Our target is a DUF4469 domain-containing protein from Riemerella; the chain shown may be just one domain of it. The binder is a nanobody, a single antibody domain that reaches its target with three loops, CDR1, CDR2 and CDR3, and here also with part of its framework.

Target sequence: MSVFSITDKATGKADGTLTKGKNAEIKGTYIKIDGDNPKNGIVFKNLDNQNEVKLAKDSIVINEPSRVLILVPSDLEAGNYELSITTQSSKGSILLKEPRTETLNTPITIV

Starting binder: QVQLQESGGGLVQPGGSLRLSCSASGSISGILQMGWYRQALGKQRELVANIYASGITVYIDSVKGRFTISRDNAKNMVYLQMNSLKPEDTAVYFCNALKRPSPNSPSIDAYWGQGTQVTVSS

A model of the two together, with the target as the first chain:
């Protein structure tokens, strides 16, 4: 599982800046969010106060192995975040027994 | 292991200007970005501006066009030029740095200065 880029669909920028209330596109390999484990999903961790916001299921608009489109919550506080993706997807059609988490090494700035 | 020191705060009238400075020292290798947050009395700390290692800058809407963040890499300094100040800009301003993960620290680390007070009052 690997993330190649995150693009703000409101601005077209892929520099890690996302606009609250607008769409963001995540491209990668094996990033489809799949499986029944409640840990599966996308989490924004605020790097100021460590609060976590797990993205609602309905905010995952496109959910494909190489492409995930999300709606950034409109009430997400502006700030710097650590983004993680947890999924039971693998390179085959078989779901992992335990979910795998990819945490981005670069911060996301919500504005 | 990153130490941040702010300076340049003070009392100004509405419409005035201030320039904040932040020096970074210690283990500064691996800093991904630096920036400014502010905290008004009784409120949560909020992002004001970031400057990435690439030189790309980001601002919240309420300060766009009035504030400018800049960096002097040779001096390990970050500046916030604040023009056209308004009473709602009154806050403690904190310098912030984000450092990339390492094998012994798998998360992005955030470092903070002690803050400098900016008061905009007639």
């Amino acid at each position: 599982m690997s993330v190649f880029s995150i693009t703000d669909k409101a601005t077209g920028k892929a520099d890690g800046t996302l606009t609250k209330g607008k769409n963001a596109e995540i491209k990668g390999t094996y990033i489809k969010i799949d499986g029944d484990n409640p840990k599966n999903g996308i989490v924004f961790k605020n790097l100021d106060n460590q609060n976590e916001v797990k993205l609602a299921k309905d905010s995952i608009v496109i959910n494909e192995p190489s492409r995930v489109l999300i709606l950034v919550p409109s009430d997400l506080e502006a700030g710097n975040y650590e983004l993680s993706i947890t999924t039971q997807s693998s390179k085959g059609s078989i779901l992992l027994k335990e979910p795998r988490t990819e945490t981005l090494n670069t911060p996301i700035t919500i504005v | 292991q990153v130490q941040l020191q702010e300076s340049g705060g003070g009392l100004v009238q509405p419409g005035g200007s201030l320039r904040l400075s932040c020096s970074a020292s210690g283990s500064i290798s691996g800093i991904l970005q630096m920036g400014w947050y502010r905290q008004a009395l009784g409120k949560q700390r909020e992002l004001v501006a970031n400057i990435y290692a690439s030189g790309i800058t980001v601002y919240i809407d309420s300060v766009k066009g009035r504030f400018t963040i800049s960096r002097d890499n040779a001096k390990n300094m970050v500046y916030l030029q604040m023009n056209s100040l308004k009473p709602e800009d009154t806050a403690v301003y904190f310098c912030n740095a984000l450092k990339r993960p390492s094998p012994n620290s798998p998360s992005i680390d955030a470092y903070w200065g002690q803050g400098t007070q900016v008061t905009v009052s007639s």

Numbering simply runs along each chain, not by an antibody scheme. Every structure and outcome here is computed: each verdict reports how a structure prediction model sees the interface, and nothing has been measured at the bench.

What does the site look like? It mixes loops (T17, L47, D48, N105, T106, P107) with strands (G79, N80, E82, T109). So it offers greasy spots at L47 and P107, polar groups at N80, N105 and T109, and acids at D48 and E82.

How does the starting binder meet it? In CDR1, L32 and Q33 lie against the target's P107, and Q33 also hydrogen-bonds to N80. In CDR2, N50 and Y52 supply hydrogen bonds, while V58 sits on T17. In CDR3, L98, P101 and I108 do most of the packing. From the framework, Y37 and W112 rest on D48, R45 forms a salt bridge with it, and the binder's own L47 covers G79.

What happens in the first step, R100K + S107H? Both residues are in CDR3. R100 has no steady contact, and S107 only grazes the target's E82.

Prediction: binding is improved, and both mutations are carried forward. H107 now hydrogen-bonds to E82 and packs against it, while K100 just brushes N105. Histidine probably helps by giving E82 a larger polar partner than serine does, although the two mutations arrive together.

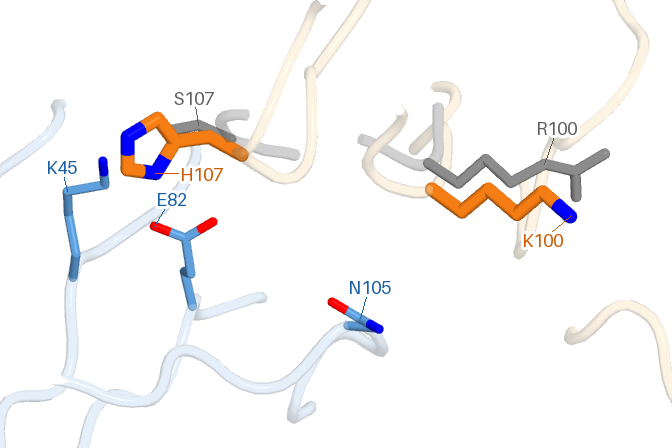
Close-up of R100K + S107H, with old side chains in gray, new ones in orange, and the target's K45, E82 and N105 in blue. These views use one predicted model apiece and draw its polar contacts as dashes; only those that persist from model to model count as bonds in the text.

Can one step alter all three loops? Take L32F + Y52W + P101V. L32 packs against the target's P107, Y52 sits on D15 and hydrogen-bonds to T17 and T109, and P101 leans on N105.

Prediction: the combination is strongly damaging, so the best design so far stays as it is. The model finds no pose it trusts, which leaves no new contacts to read and no way to say which mutation does the harm.

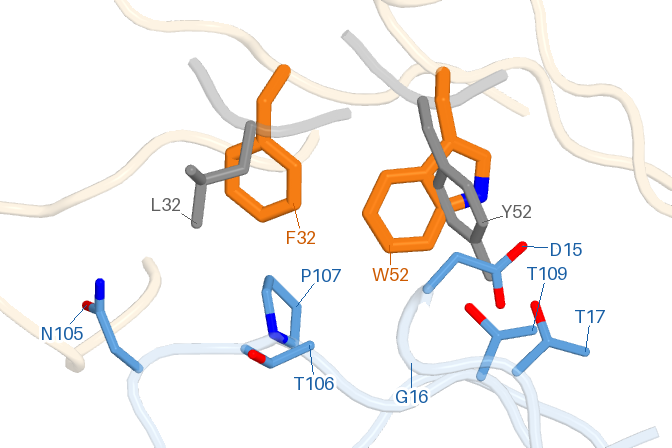
Close-up of L32F + Y52W, with the target's D15, G16, T17, N105, T106, P107 and T109 drawn.

What if position 52 becomes acidic, in Y52D + L98P + I108L? Y52 has the contacts just described. L98 packs on the target's L47, N80 and P107. I108 covers L47, N105, T106 and P107, and its backbone hydrogen-bonds to E82.

Prediction: the variant is far less likely to bind, by the model, and is set aside. Again no reliable pose emerges. One plausible contributor is the new negative charge of D52 close to the target's D15, but the other two mutations could matter as much.

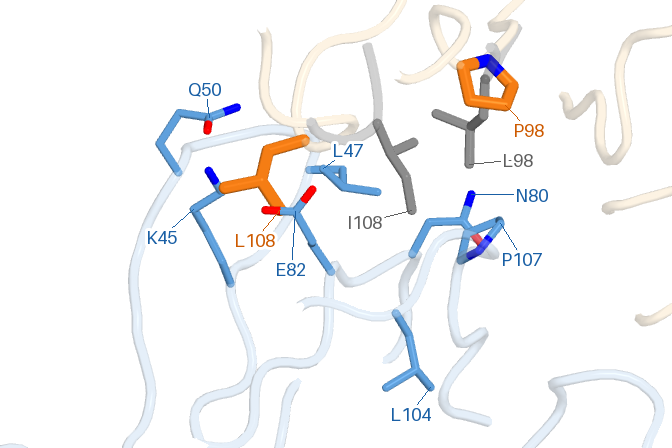
Close-up of L98P + I108L, laid onto the earlier design's pose, with the target's K45, L47, Q50, N80, E82, L104 and P107 drawn.

Is one greasy residue as good as another? V58I + I108L swaps like for like. V58, in CDR2, grazes T17, T109 and V111; I108 has the broad contacts listed above.

Prediction: affinity is expected to fall sharply, and the best design so far stands. I58 packs more firmly on T17 and T109, and K100 gains a hydrogen bond to N105 and packs on it. But L108 keeps only L47, P107 and the backbone bond to E82, Y52 loses its bond to T17, and P101 leaves N105. Leucine matches isoleucine in size and greasiness, so side-chain shape may be what counts at 108.

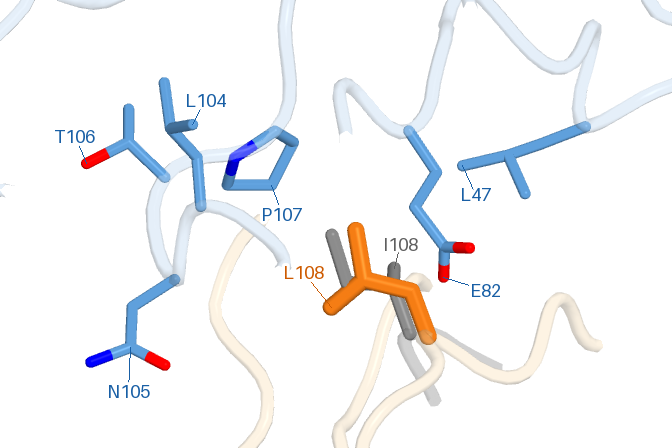
Close-up of I108L, with the target's L47, E82, L104, N105, T106 and P107 drawn.

Does Q33 need its polar end? The step is Q33I + H107S. Q33 hydrogen-bonds to N80 and packs on P107, while H107 bonds to and packs on E82.

Prediction: this pair is severely damaging and goes no further. I33 still packs on P107 but gives up N80, and S107 merely skims E82. Elsewhere, I56 reaches D15 and I108 touches E82, while Y52 drops T17. The likely cost is lost polar contact, at one position or both.

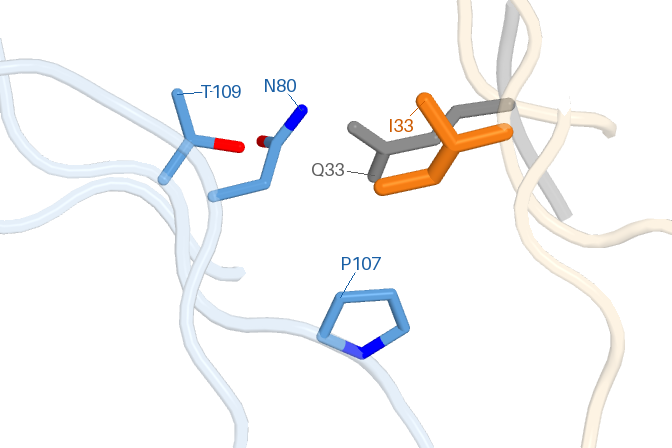
Close-up of Q33I, with the target's N80, P107 and T109 drawn.

How much of that belongs to position 107? I28V + H107S offers a cleaner look, because I28, in CDR1, has no steady contact with the target. H107 still holds E82.

Prediction: predicted binding is reduced, though less severely than in the previous step, and neither mutation is kept. V28 also touches nothing steadily, and S107 only brushes K45 and E82. The loss therefore probably comes mostly from removing histidine, which also hints that Q33I adds harm of its own.

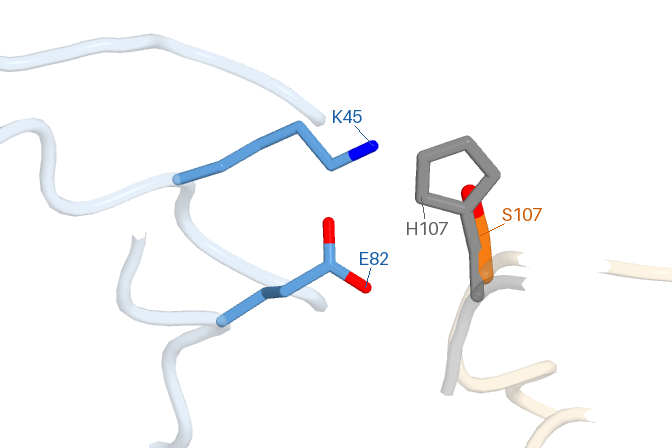
Close-up of H107S, with the target's K45 and E82 drawn.

Do residues with faint contacts matter? Y59F + N96G tests two of them. Y59, in CDR2, lightly touches V111, and N96, in CDR3, lightly touches N80.

Prediction: the model rates the pair as highly damaging, and the best design so far is unchanged. F59 still grazes V111, but G96 touches nothing. V58 gains T109 and I108 gains E82, while Y37 loses its bond to N80's backbone and Y52 its bond to T17. These modest shifts don't fully explain so large a drop; glycine's extra flexibility in CDR3 is one possible cause.

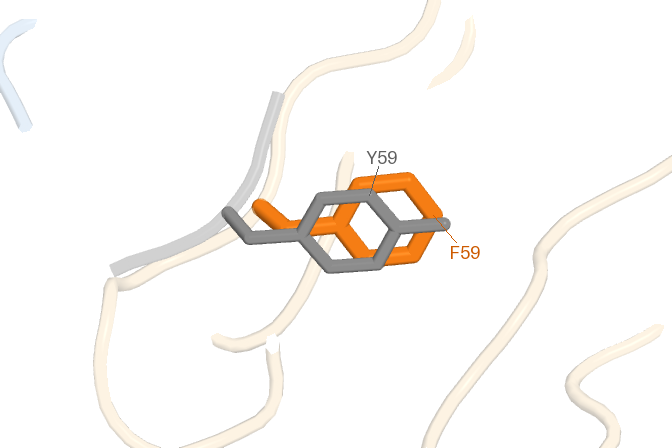
Close-up of Y59F, where no target residue is close enough to be drawn.

Could a larger greasy residue at the end of CDR3 find more to hold? In Y59L + A110I, Y59 starts with its light touch on V111, and A110 barely meets the target's L47.

Prediction: the variant is less likely to bind, by the model, and isn't adopted. I110 does pack on L47, and I56 and V58 reach D15 and T109. Yet P101 loses N105, H107 no longer packs on E82, and Y52 trades its T17 bond for one to P107's backbone. The added bulk may disturb its neighbors, so one new contact doesn't guarantee a better interface.

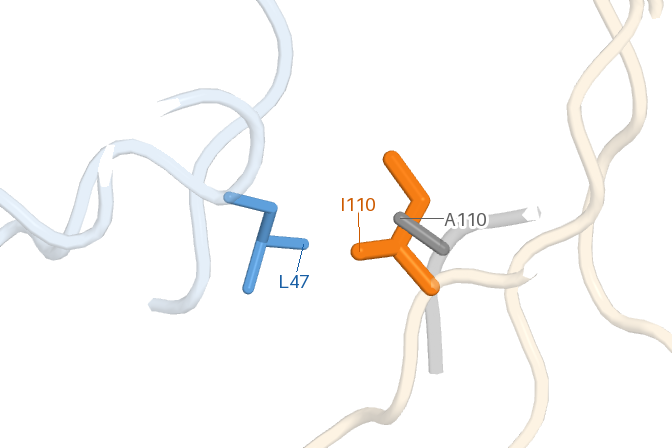
Close-up of A110I, with the target's L47 drawn.

What does a charge do in the middle of the packing? The step is Q33V + I108E. Q33 serves N80 and P107; I108 packs on L47, N105, T106 and P107.

Prediction: a large loss of affinity is expected, and the design keeps Q33 and I108. No dependable pose comes back. Glutamate probably suits this spot badly, since it puts a negative charge where a greasy side chain sat, near the target's own E82. Q33V may add to the damage.

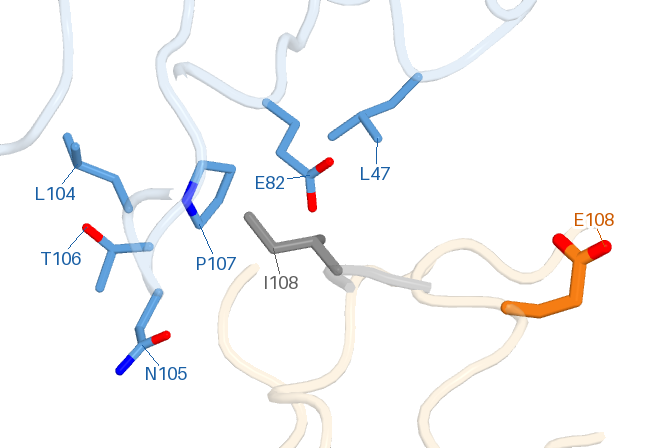
Close-up of I108E, laid onto the earlier design's pose, with the target's L47, E82, L104, N105, T106 and P107 drawn.

Does a positive charge fare any differently nearby? Consider P101L + A110K. P101 packs on N105, and A110 only just touches the target's L47.

Prediction: binding is predicted to be much reduced, so both changes are dropped. The pose is too uncertain to interpret. A long, charged lysine is an unlikely partner for greasy L47, but P101L could equally be to blame.

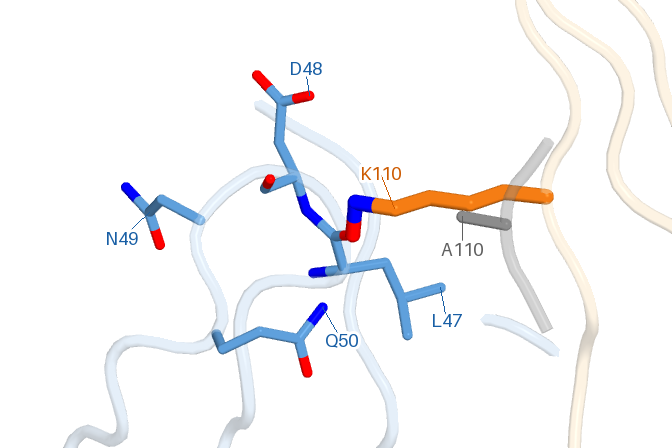
Close-up of A110K, with the target's L47, D48, N49 and Q50 drawn.

Can L98 be exchanged for its closest relative? L98I + H107Y tries it. L98 spans L47, N80 and P107 on the target, and H107 holds E82.

Prediction: the step is strongly damaging, and L98 and H107 remain. With no pose to trust, the contacts can't say why. Isoleucine is as greasy as leucine, so if L98I is at fault, shape is the probable reason; H107Y may be responsible instead.

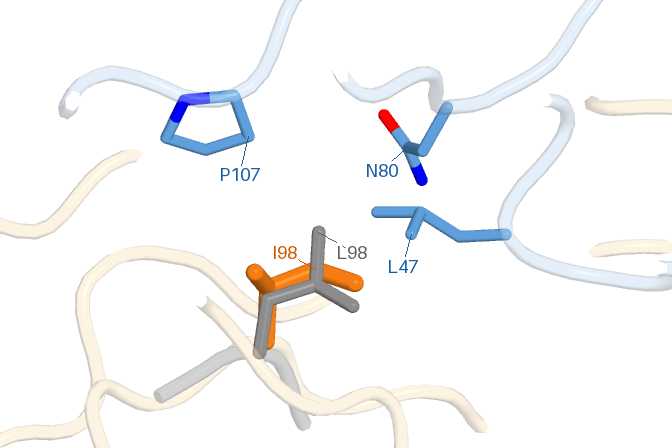
Close-up of L98I, with the target's L47, N80 and P107 drawn.

Would a longer amide serve as well as a shorter one? The step is L32V + N50Q + P101S. L32 packs on P107, N50 in CDR2 hydrogen-bonds to N80 and T109, and P101 leans on N105.

Prediction: the model considers this trio far less likely to bind, and the best design so far survives intact. Once more the placement is unresolved. Glutamine carries the same amide as asparagine on a longer chain, so it may overreach N80 and T109, but three simultaneous mutations keep that a guess.

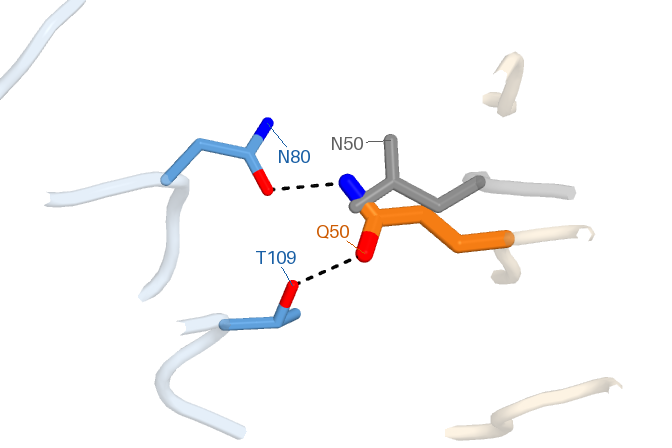
Close-up of N50Q, with the target's N80 and T109 drawn.

What about a lysine at the edge of CDR2? In V58K + K100T + P101T, V58 grazes T17, T109 and V111, K100 brushes N105, and P101 packs on N105.

Prediction: affinity is expected to drop heavily, and nothing is carried forward. No convincing pose appears. Swapping small, greasy V58 for a long charged residue may be part of the problem, but neither P101T nor K100T can be cleared.

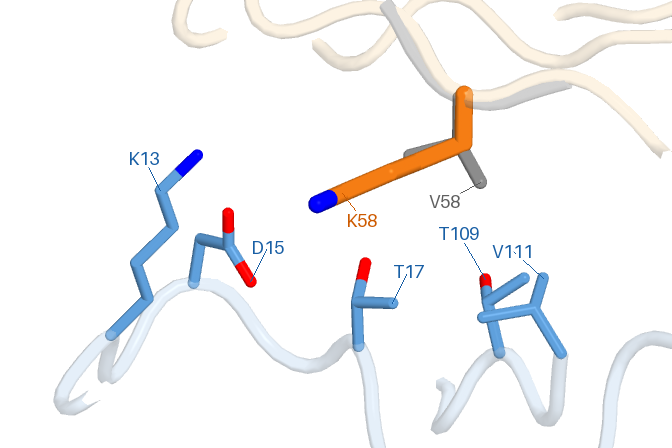
Close-up of V58K, laid onto the earlier design's pose, with the target's K13, D15, T17, T109 and V111 drawn.

Can the binder afford to lose hydrogen bonds? Q33A + Y52L + S102G puts several at stake. Q33 bonds to N80 and packs on P107, Y52 sits on D15 and bonds to T17 and T109, and S102, in CDR3, has no steady contact.

Prediction: the trio is advantageous, and all three mutations join the best design so far. A33 just touches P107, L52 lightly meets D15, T17 and T109, and G102 touches nothing. P101 gives up N105, but V58 now packs on T109, K100 hydrogen-bonds to N105, and P106's backbone bonds to T103. Smaller side chains may let the loops settle into these contacts, though the credit can't be divided.

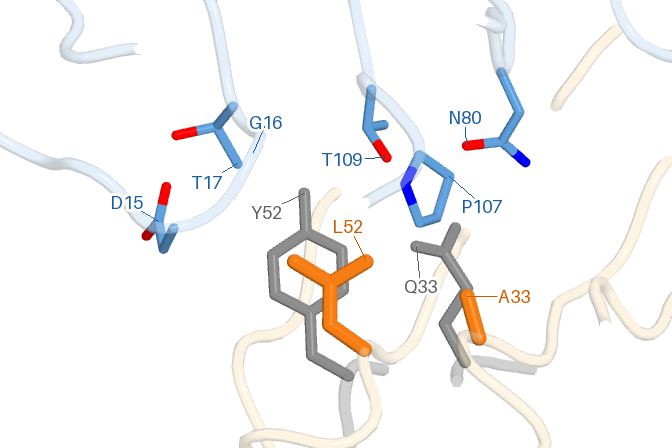
Close-up of Q33A + Y52L, with the target's D15, G16, T17, N80, P107 and T109 drawn.

Does trimming help elsewhere in CDR2? I56A + T57R changes two neighbors. I56 packs on D15, and T57 has no steady contact.

Prediction: affinity is expected to be enhanced, and both mutations are kept. A56 still packs on D15, and R57 makes no steady contact. Around them, L52 packs on G16, S54's side chain hydrogen-bonds to D15's backbone, and the binder's L47 reaches A78. The smaller alanine may make room for this closer fit, but R57 isn't tested separately.

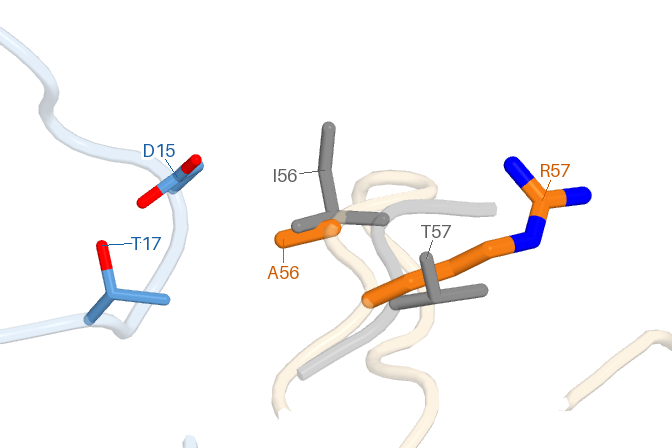
Close-up of I56A + T57R, with the target's D15 and T17 drawn.

Will the improved design put up with changes in its greasy center? In L98D + I108Y, L98 packs on L47, N80 and P107, while I108 now covers L47, T106 and P107 and keeps its backbone bond to E82.

Prediction: the pair is severely damaging, and the best design so far holds. The model can't place the variant with confidence. Aspartate swaps grease for charge beside L47 and P107, a likely source of trouble, while the bulkier I108Y may contribute.

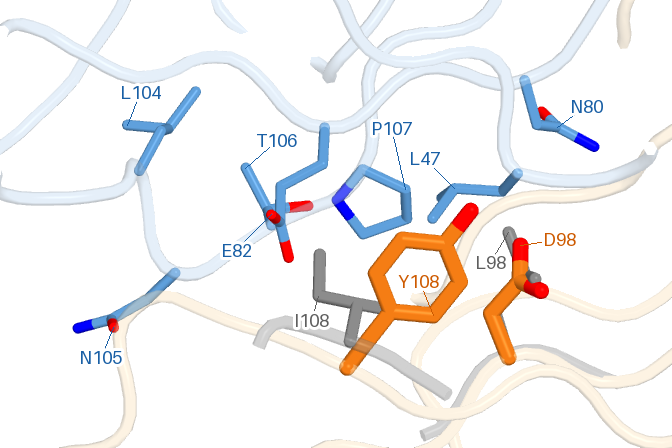
Close-up of L98D + I108Y, laid onto the earlier design's pose, with the target's L47, N80, E82, L104, N105, T106 and P107 drawn.

Could A33 do more if it were larger? The step is A33H + H107N. A33 only grazes P107, and H107 bonds to and packs on E82.

Prediction: predicted binding is reduced, so A33 and H107 stay. H33 does hydrogen-bond to P107's backbone and pack on it, Y37 bonds to N80's backbone, R45 packs on D48 and N50 packs on T109. Against that, N107 barely meets E82, L52 leaves G16, and S54 loses D15 altogether. Asparagine is polar but smaller than histidine, which may be why it holds E82 less well.

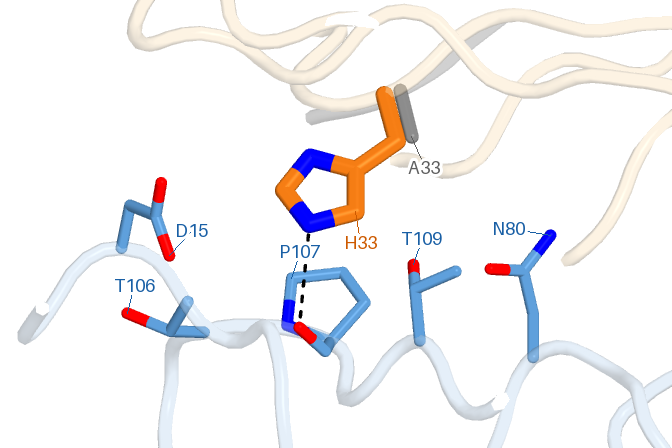
Close-up of A33H, with the target's D15, N80, T106, P107 and T109 drawn.

What if three working contacts change together? N50D + S54V + I108R does just that. N50 bonds to N80 and T109, S54 bonds to D15's backbone and packs on D15, and I108 packs on L47, T106 and P107.

Prediction: the variant is far less likely to bind, by the model, and is left behind. There is no credible pose to examine. Valine's side chain can't hydrogen-bond, so S54V probably costs the link to D15, but the other two mutations are equally suspect.

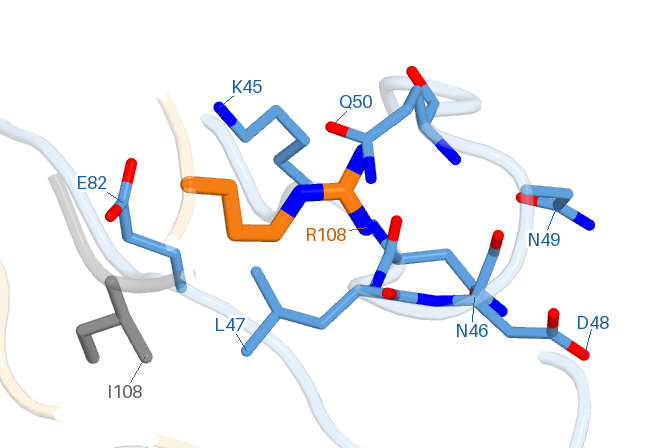
Close-up of I108R, laid onto the earlier design's pose, with the target's K45, N46, L47, D48, N49, Q50 and E82 drawn.

Does an acid at 52 work if its chain is longer? In L52E + N96L, L52 packs on G16 and P107, and N96 lightly touches N80.

Prediction: this is strongly damaging, and L52 and N96 are retained. E52 hydrogen-bonds to T109, L96 still only grazes N80, and Y37 bonds to N80's backbone. But S54 loses D15, and P106's backbone loses T103. A negative charge near the target's D15 is a likely cause, in keeping with the earlier failure of Y52D, although N96L clouds the case.

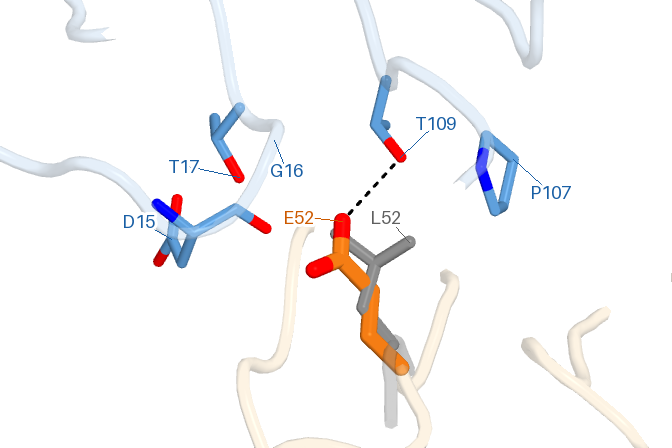
Close-up of L52E, with the target's D15, G16, T17, P107 and T109 drawn.

Which design comes out on top? It's the one carrying Q33A, Y52L, I56A, T57R, R100K, S102G and S107H, and its predicted binding is greatly improved over the start.

Final design: QVQLQESGGGLVQPGGSLRLSCSASGSISGILAMGWYRQALGKQRELVANILASGARVYIDSVKGRFTISRDNAKNMVYLQMNSLKPEDTAVYFCNALKKPGPNSPHIDAYWGQGTQVTVSS

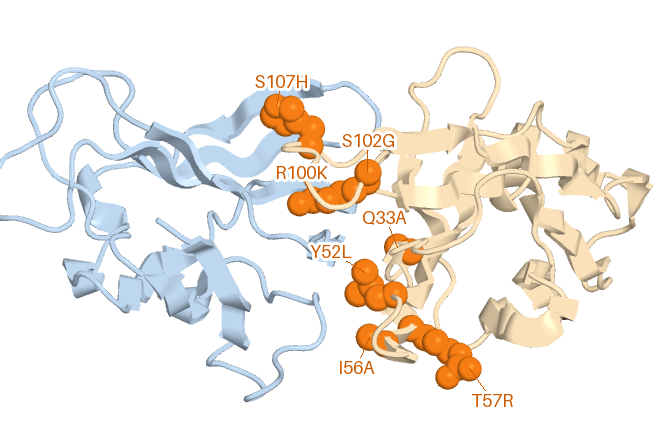
The whole final complex, with the target in pale blue, the binder in pale orange, and the side chains that differ from the start as orange spheres.

So what does this target want from a binder? The predictions favor a greasy center in CDR3: L98 and I108 against the target's L47 and P107. Every replacement tried at either position, even a close relative, falls in a strongly damaging step, though always with company.

Beside that center they favor a histidine at 107 for E82; serine and asparagine hold it less well, and the serine evidence is the clearest. K100 offers N105 a hydrogen bond. In CDR2, they favor N50 for N80 and T109, S54 for D15, and small or greasy residues at 52, 56 and 58, with leucine at 52 and alanine at 56. In CDR1, L32 covers P107, and a small alanine at 33 appears to be enough. From the framework, R45 answers the acid D48, with Y37 and W112 alongside.

What is best avoided? Acids at 52, near D15; charges at 98 or 108; and extra bulk at 110. Changes at P101 also deserve caution: all of them sit in strongly damaging steps, but none is tested alone, and P101 loses its own contact in the final design. Above all, the predictions favor judging the whole interface, since a new contact can come at the expense of several old ones.